# Antibody Substitutions at the Interface with a Parcubacteria Antitoxin Domain

A phenylalanine projects from a target helix and meets both CDR-L1 and CDR-L2 of an antibody Fv, while CDR-H3 covers neighbouring hydrophobic residues and a glycine-rich loop. The target is an antitoxin Xre/MbcA/ParS-like toxin-binding domain-containing protein from the unclassified Parcubacteria group. All structures and binding outcomes here are predictions, with no measurements behind them.

Target sequence: MCEIEGGPPRSPEQVEFLTRITNCLSGTYNSKGILEWFFRAREELKGKSPADILFANSDWKPENPEPQLILQLAQSLCGPGDST

Starting design: VH: QVQLPESGPRLVKPSETLSLTCSVSGESITSSGTYWTWIRQHPGKGLEWIGNIDDSGSTNYSPSLKTRLTISIDTSKNQFYLRLNSATAADTAVYYCARSAELEYFGMTADPRMDVWGQGTTVTVSS VL: DIVMTQSPLSLPVTPGEPASISCRSSQSVKEDSGPIELDWYLQKPGQSPQLLIYLALFRFSGVPDRFSGSGSGTYFTLKISRVEAEDVGVYYCMQSLETPYTFGQGTKVEIK

Predicted structure:
Amino acid sequence: MCEIEGGPPRSPEQVEFLTRITNCLSGTYNSKGILEWFFRAREELKGKSPADILFANSDWKPENPEPQLILQLAQSLCGPGDST
Amino acid sequence: QVQLPESGPRLVKPSETLSLTCSVSGESITSSGTYWTWIRQHPGKGLEWIGNIDDSGSTNYSPSLKTRLTISIDTSKNQFYLRLNSATAADTAVYYCARSAELEYFGMTADPRMDVWGQGTTVTVSS
Amino acid sequence: DIVMTQSPLSLPVTPGEPASISCRSSQSVKEDSGPIELDWYLQKPGQSPQLLIYLALFRFSGVPDRFSGSGSGTYFTLKISRVEAEDVGVYYCMQSLETPYTFGQGTKVEIK
């Protein structure tokens, strides 16, 4: 079975942010599909992928414009009925 | 811990069959999403992928070796095997077995890659 | 077959300084909707190879954070931010997009 693997160094805020994105995606994609989603080039990101922004380096903050856009892209896939 | 000791004759005569065993310990060879892989390294040279096998017996072979190559698996013994027919001096190398396993990161799964390697065994093909 | 070409083939380093190794593929190692199937291995003297970086970007379990991978298309880089004596050995890139999986020639990193 696969082990959990490290990526670029991450702050606690970055880990929480990435988790929000993957939780949103898990309603639509299995774990391999989530990986593919991150590597898909996006016109909204000027041809970059979410992986280019979030995984290729660790100097971004969740509040930066590109991470926020990536979150918005992921949130389009969250199912209705986030209950409260 | 998963360990993958390789075993087999260290000297093989030209034209005979090179046969190696990889004994898998610490894990079942039938683990889902796993490929069992052979790699070799010629003296003073880099690494060469030979081929792999999954628990169903499905194989992928390097085209340069395919006509002489058989990789097989015995799930009851938790072992997989390399047979290379018609050996020549060009087959002299250190042979490694490896586990190619799916890796996970933040709920993402990558296709199998070689995350555990055996210690390697040297095979010399010489008269 | 996808040919992987590493540069340099020999890299003498001074401890504490950065190091960079490049790997070029003869064709893309990524399908349109798939991840980059490019991995890095280290073979320390007298040892079996060990996985360092997978999918061009991700450090394998236990790999120090001074190692980082980058690249896209057909050009990839492994960087060591501050070389330590334990980092000596031969570094290989490998593609696993299509069989046969193929390695670069190796980059021998040694202390000068």

Numbering runs sequentially along each chain. Antibody residues are marked VH or VL, and unmarked residues belong to the target. Each trial modifies the template, the best design so far, which changes only where stated.

## Aromatic residues of CDR-H3 and CDR-L2

VH Y105→L is predicted to be tolerated. The tyrosine lies against G6, G7 and F55 and hydrogen bonds to R10, whereas leucine only grazes E3. VH F106 exchanges V15 for I4 and T22, and VL K30 bonds to the F39 backbone, which may compensate.

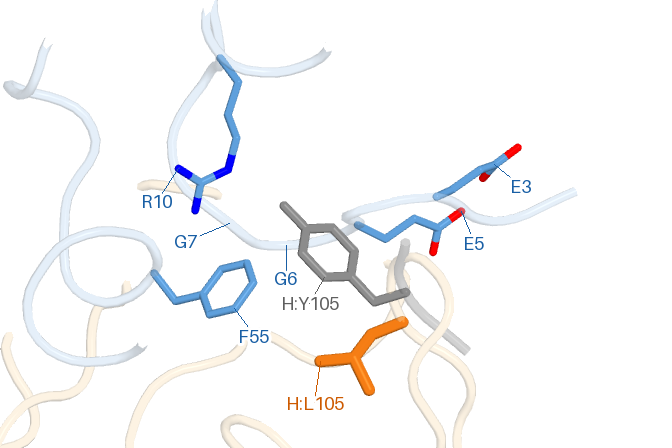
VH Y105→L near G6, G7, R10 and F55, with the old side chain gray, the new one orange and target residues blue. Only one of the repeated predictions is pictured each time, with dashes for its possible hydrogen bonds; a bond that most other predictions lack is treated as absent in the text.

VL F58→E is expected to hurt greatly. The phenylalanine sits against L35, F39 and F55, and the glutamate variant cannot be placed reliably on the target. Burying a charge in this hydrophobic patch is probably costly.

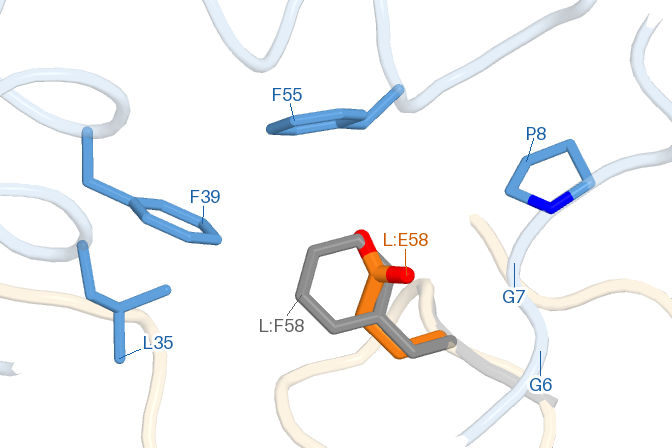
VL F58→E, laid onto the template's pose, with L35, F39 and F55.

## The VL rim

VL Y54→F leaves predicted affinity about level. This framework tyrosine only brushes E5, and phenylalanine has no consistent partner, so the hydroxyl seems to add little in this template.

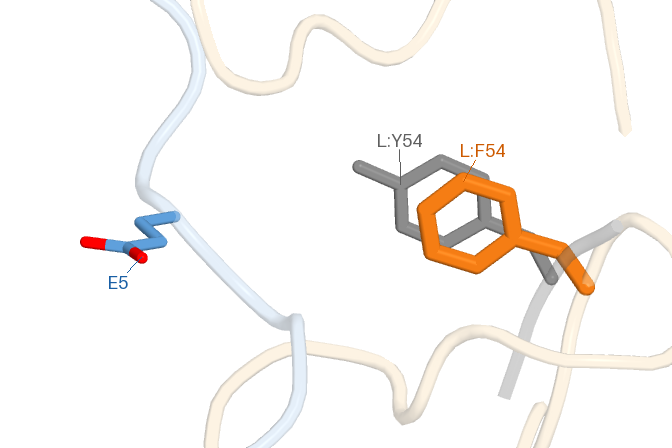
VL Y54→F beside E5.

VL R59→N scores on a par with the template. Hydrogen bonds to the G6 and G7 backbone and contact with P8 give way to simple contact with G6. New VH F106 contacts with I4, T19 and T22 may offset the loss.

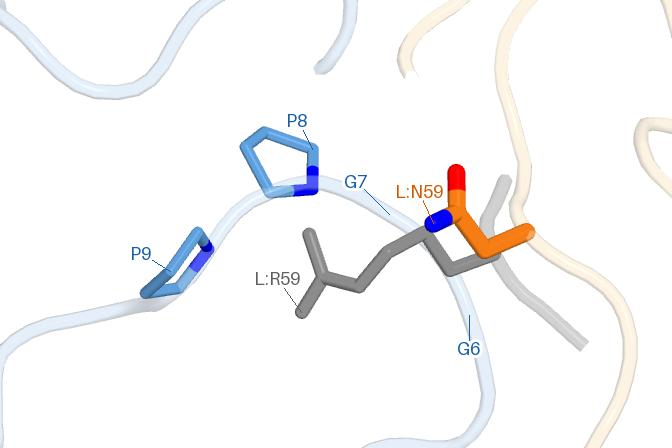
VL R59→N with G6, G7, P8 and P9.

VL I36→G is expected neither to help nor to hurt. Removing the side chain gives up contact with F39, while VH F106 reaches I4 and VL Y54 bonds to the G6 backbone. This particular contact with F39 appears dispensable.

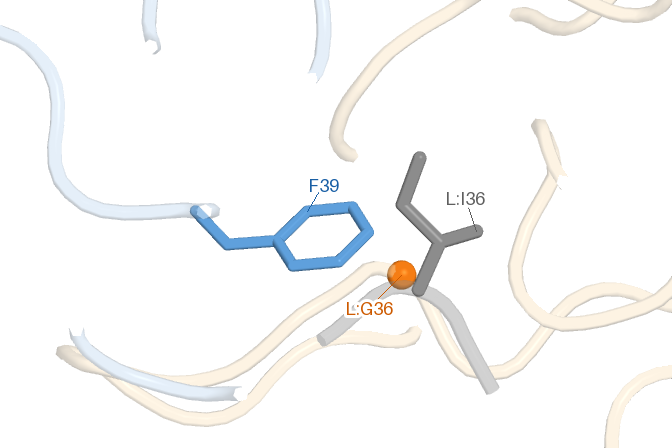
VL I36→G beside F39.

With VL F60→A, predicted affinity hardly moves. The ring rests against E5, while alanine just skims G6. An aromatic ring probably gains little from a charged loop residue.

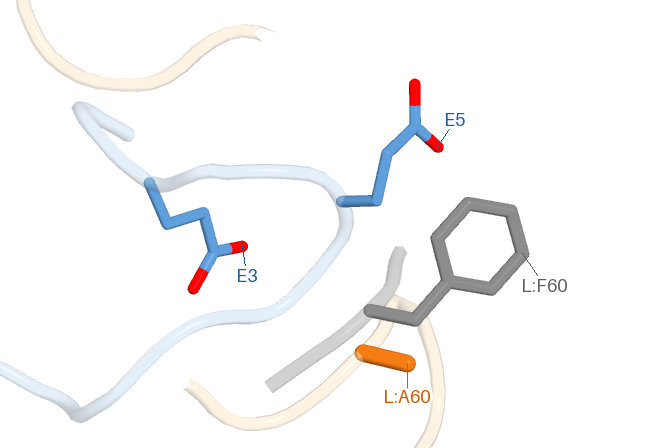
VL F60→A near E3 and E5.

## CDR-H3 and neighbouring CDR-L1

VH T109→M is predicted to be advantageous and gives the new template. Methionine keeps the backbone hydrogen bond to S31 but loses threonine's additional bond to it and the contact with K32. The benefit may arise elsewhere: VH E104 and VL Y54 now bond to the G6 backbone, and VH Y105 to that of P8.

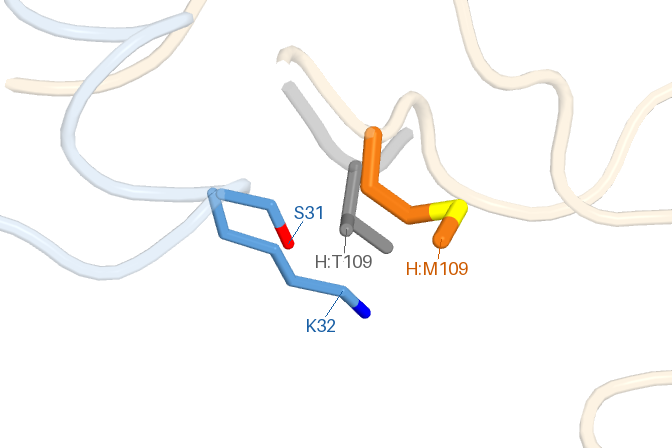
VH T109→M with S31 and K32.

VH E104→H scores far below the template. The main-chain hydrogen bond with G6 disappears, histidine scarcely reaches E3, and VH Y105 loses its bond to P8. Since glutamate bonds through its backbone, its side chain may matter indirectly, by supporting the shape of CDR-H3.

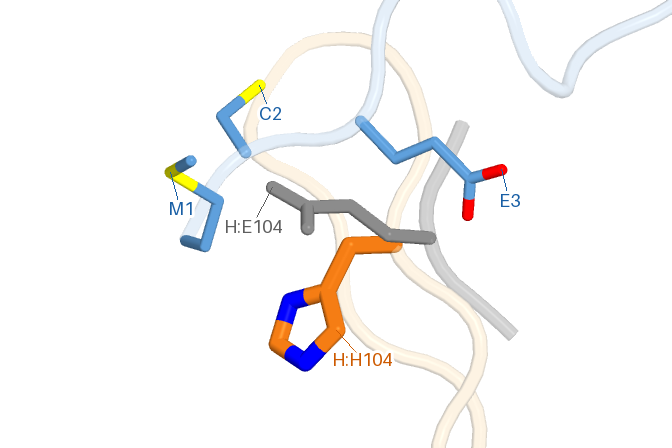
VH E104→H near M1, C2 and E3.

VH G107→N + VH M109→T + VL P35→I is expected to be a stronger binder and becomes the template. Asparagine settles against I34, which glycine only grazes, and the restored threonine recovers its extra S31 bond and K32 contact. Isoleucine keeps proline's contacts with L35 and F39 and adds E36, while VH F106 gains F55. Fuller coverage of the helix may explain the gain, but no substitution is tested alone.

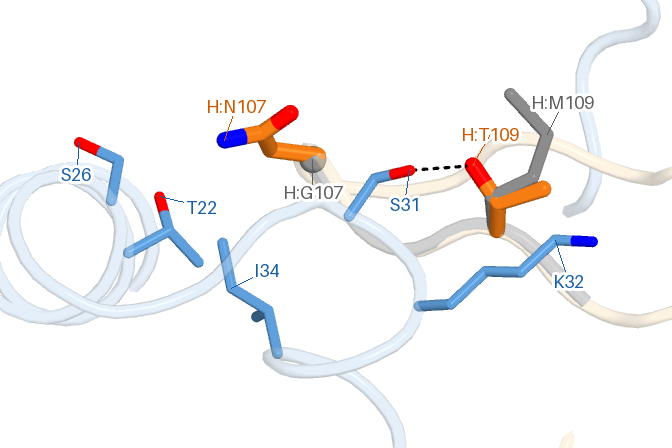
VH M109→T and VH G107→N with T22, S31, K32 and I34.

## The loops around L35, F39 and F55

With VH D115→S + VL S33→V + VL L57→G, predicted affinity falls sharply. VH position 115 has no stable target contact in either form, and valine retains serine's contact with E36. Glycine, however, gives up leucine's contacts with F39, A51, D52 and A56. That lost packing is the likeliest cause, though it is not isolated.

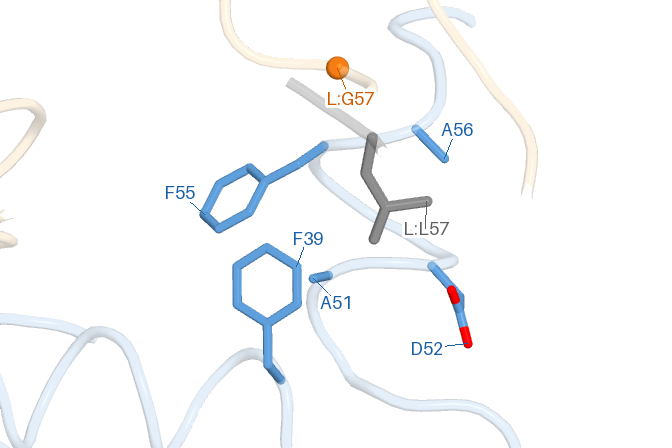
VL L57→G with F39, A51, D52, F55 and A56.

VL L57→F + VL F58→Y + VL R59→S is predicted to be highly damaging. The new phenylalanine trades A51 and D52 for F55, tyrosine retains L35, F39 and F55, and serine bonds to the G7 backbone instead of touching P8. VH E104 and VH Y105 lose their bonds to G6 and P8, suggesting that a bulkier CDR-L2 displaces CDR-H3.

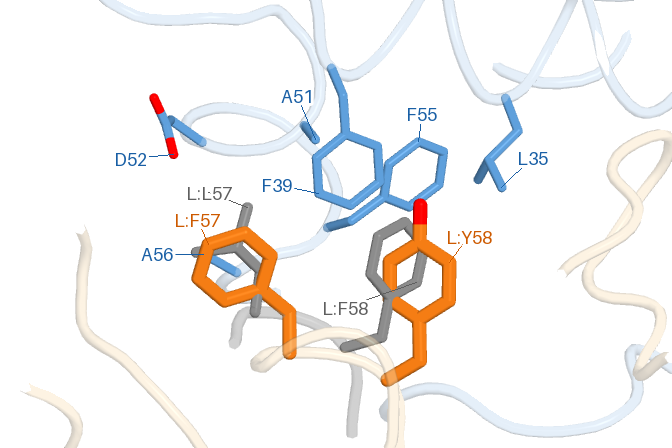
VL L57→F and VL F58→Y with L35, F39, F55 and A56.

VL S33→I + VL G34→Y + VL F58→Y is expected to be a much weaker binder. VL I33 nearly loses E36, VL Y34 reaches R40, and VL Y58 lacks the L35 contact. CDR-H3 gains a bond to T22 but loses those to G6 and P8. A hydroxyl may suit the hydrophobic patch poorly, or replacing glycine may strain CDR-L1.

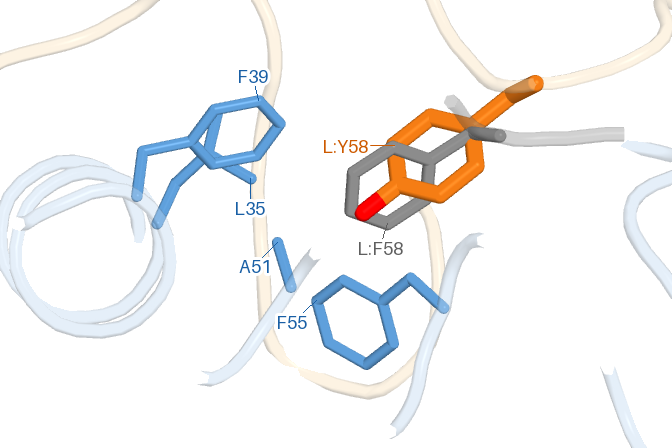
VL F58→Y with L35, F39, A51 and F55.

VH A110→I + VL G34→I + VL I35→K scores far below the template. The isoleucines add packing against L35, F39 and R40, and lysine keeps its predecessor's partners. Yet VH E104 loses G6, VH F106 loses F55 and VH N107 loses I34. Added bulk may unseat CDR-H3, and a charge beside L35 and F39 may also be costly.

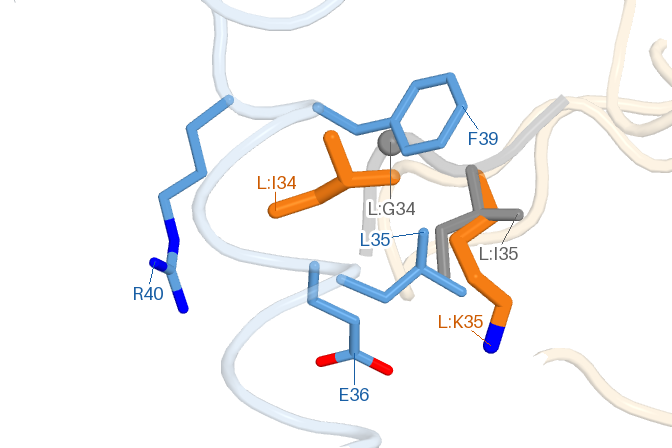
VL I35→K and VL G34→I with L35, E36, F39 and R40.

## The contacts with S31 and K32

VH T109→D + VL G34→D + VL S61→E is expected to hurt severely. VH D109 loses the S31 backbone bond and K32 contact, VL D34 lies against F39, and VL E61 retains little contact with G7. The salt bridge from VH E102 to K32 breaks, as does the VH E104 bond to G6. Extra negative charge plausibly suits a site containing E5 and E36 poorly.

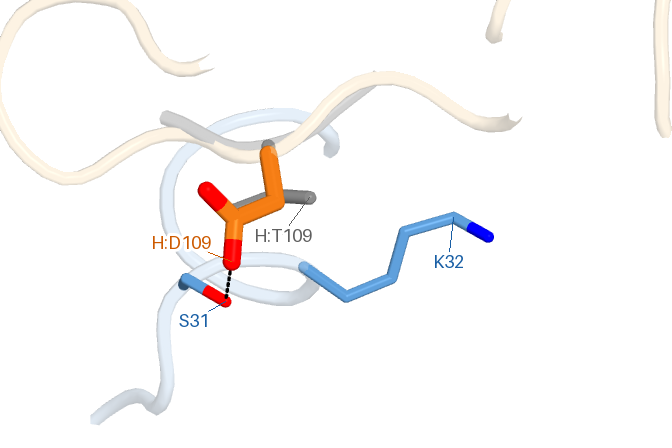
VH T109→D with S31 and K32.

VH E102→Y is predicted to be tolerated. The K32 salt bridge is exchanged for contact with M1 and a backbone hydrogen bond to I4, which may roughly balance it.

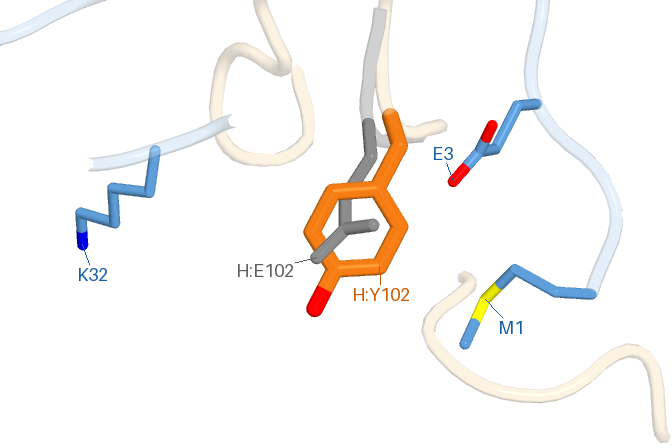
VH E102→Y with M1, E3 and K32.

## The centre and edge of CDR-L2

With VL F58→L, predicted affinity falls. Leucine holds F39 and F55 but misses L35, and the CDR-H3 bonds to G6 and P8 are lost. Hydrophobicity alone seems insufficient without the reach of the ring.

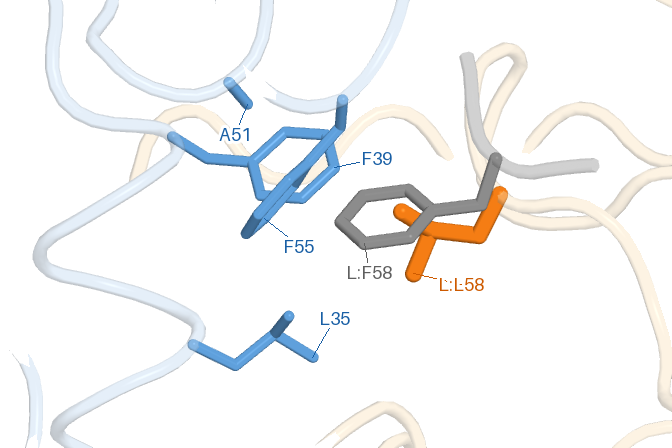
VL F58→L with L35, F39, A51 and F55.

VL S61→V scores about level with the template. Both small side chains touch G7, which suggests that the hydroxyl is unnecessary.

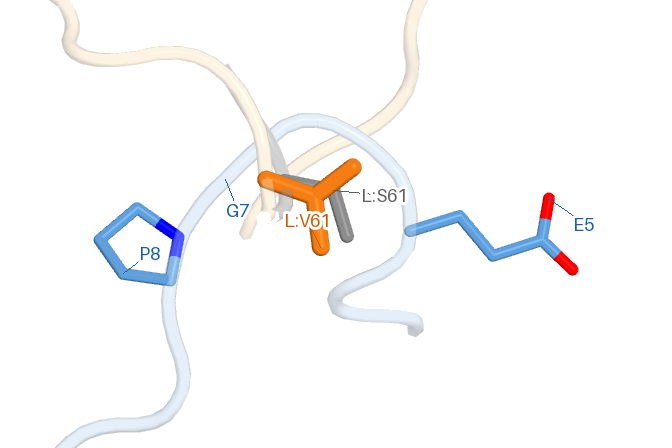
VL S61→V near E5, G7 and P8.

## The whole interface

The best design is the template formed by VH G107→N + VH M109→T + VL P35→I. Because threonine is restored, it differs from the start only by VH G107→N + VL P35→I. It is expected to be a much stronger binder than the starting design, and its interface is modelled with confidence.

Final design: VH: QVQLPESGPRLVKPSETLSLTCSVSGESITSSGTYWTWIRQHPGKGLEWIGNIDDSGSTNYSPSLKTRLTISIDTSKNQFYLRLNSATAADTAVYYCARSAELEYFNMTADPRMDVWGQGTTVTVSS VL: DIVMTQSPLSLPVTPGEPASISCRSSQSVKEDSGIIELDWYLQKPGQSPQLLIYLALFRFSGVPDRFSGSGSGTYFTLKISRVEAEDVGVYYCMQSLETPYTFGQGTKVEIK

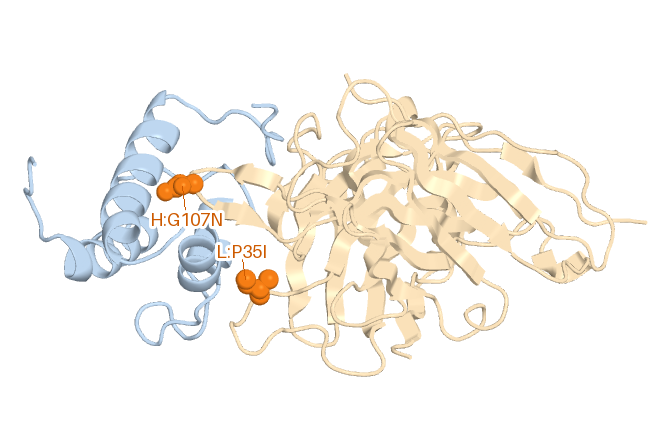
The final complex, with the target pale blue, the binder pale orange and the side chains from VH G107→N + VL P35→I as orange spheres.

The predictions favor close hydrophobic coverage of L35, F39 and F55. The clearest preference is for phenylalanine at VL 58, supported by leucine at VL 57 and by the untested VH F106, VH M108 and VL L55. Asparagine at VH 107 and isoleucine at VL 35 are favored as a pair. At VH 109, methionine scores above threonine in the starting background, but the best design carries threonine, and both keep the backbone bond to S31.

The predictions also favor glutamate at VH 104 and a CDR-H3 that stays hydrogen bonded to G6 and P8, since many low-scoring variants lose one or both bonds. VH 102 and 105 and VL 36, 54, 59, 60 and 61 each accept the single substitution tried. The models disfavor glutamate or leucine at VL 58. On the weaker evidence of combined substitutions, they also argue against tyrosine there, glycine or phenylalanine at VL 57, replacing VL G34, and adding several acidic residues around the site.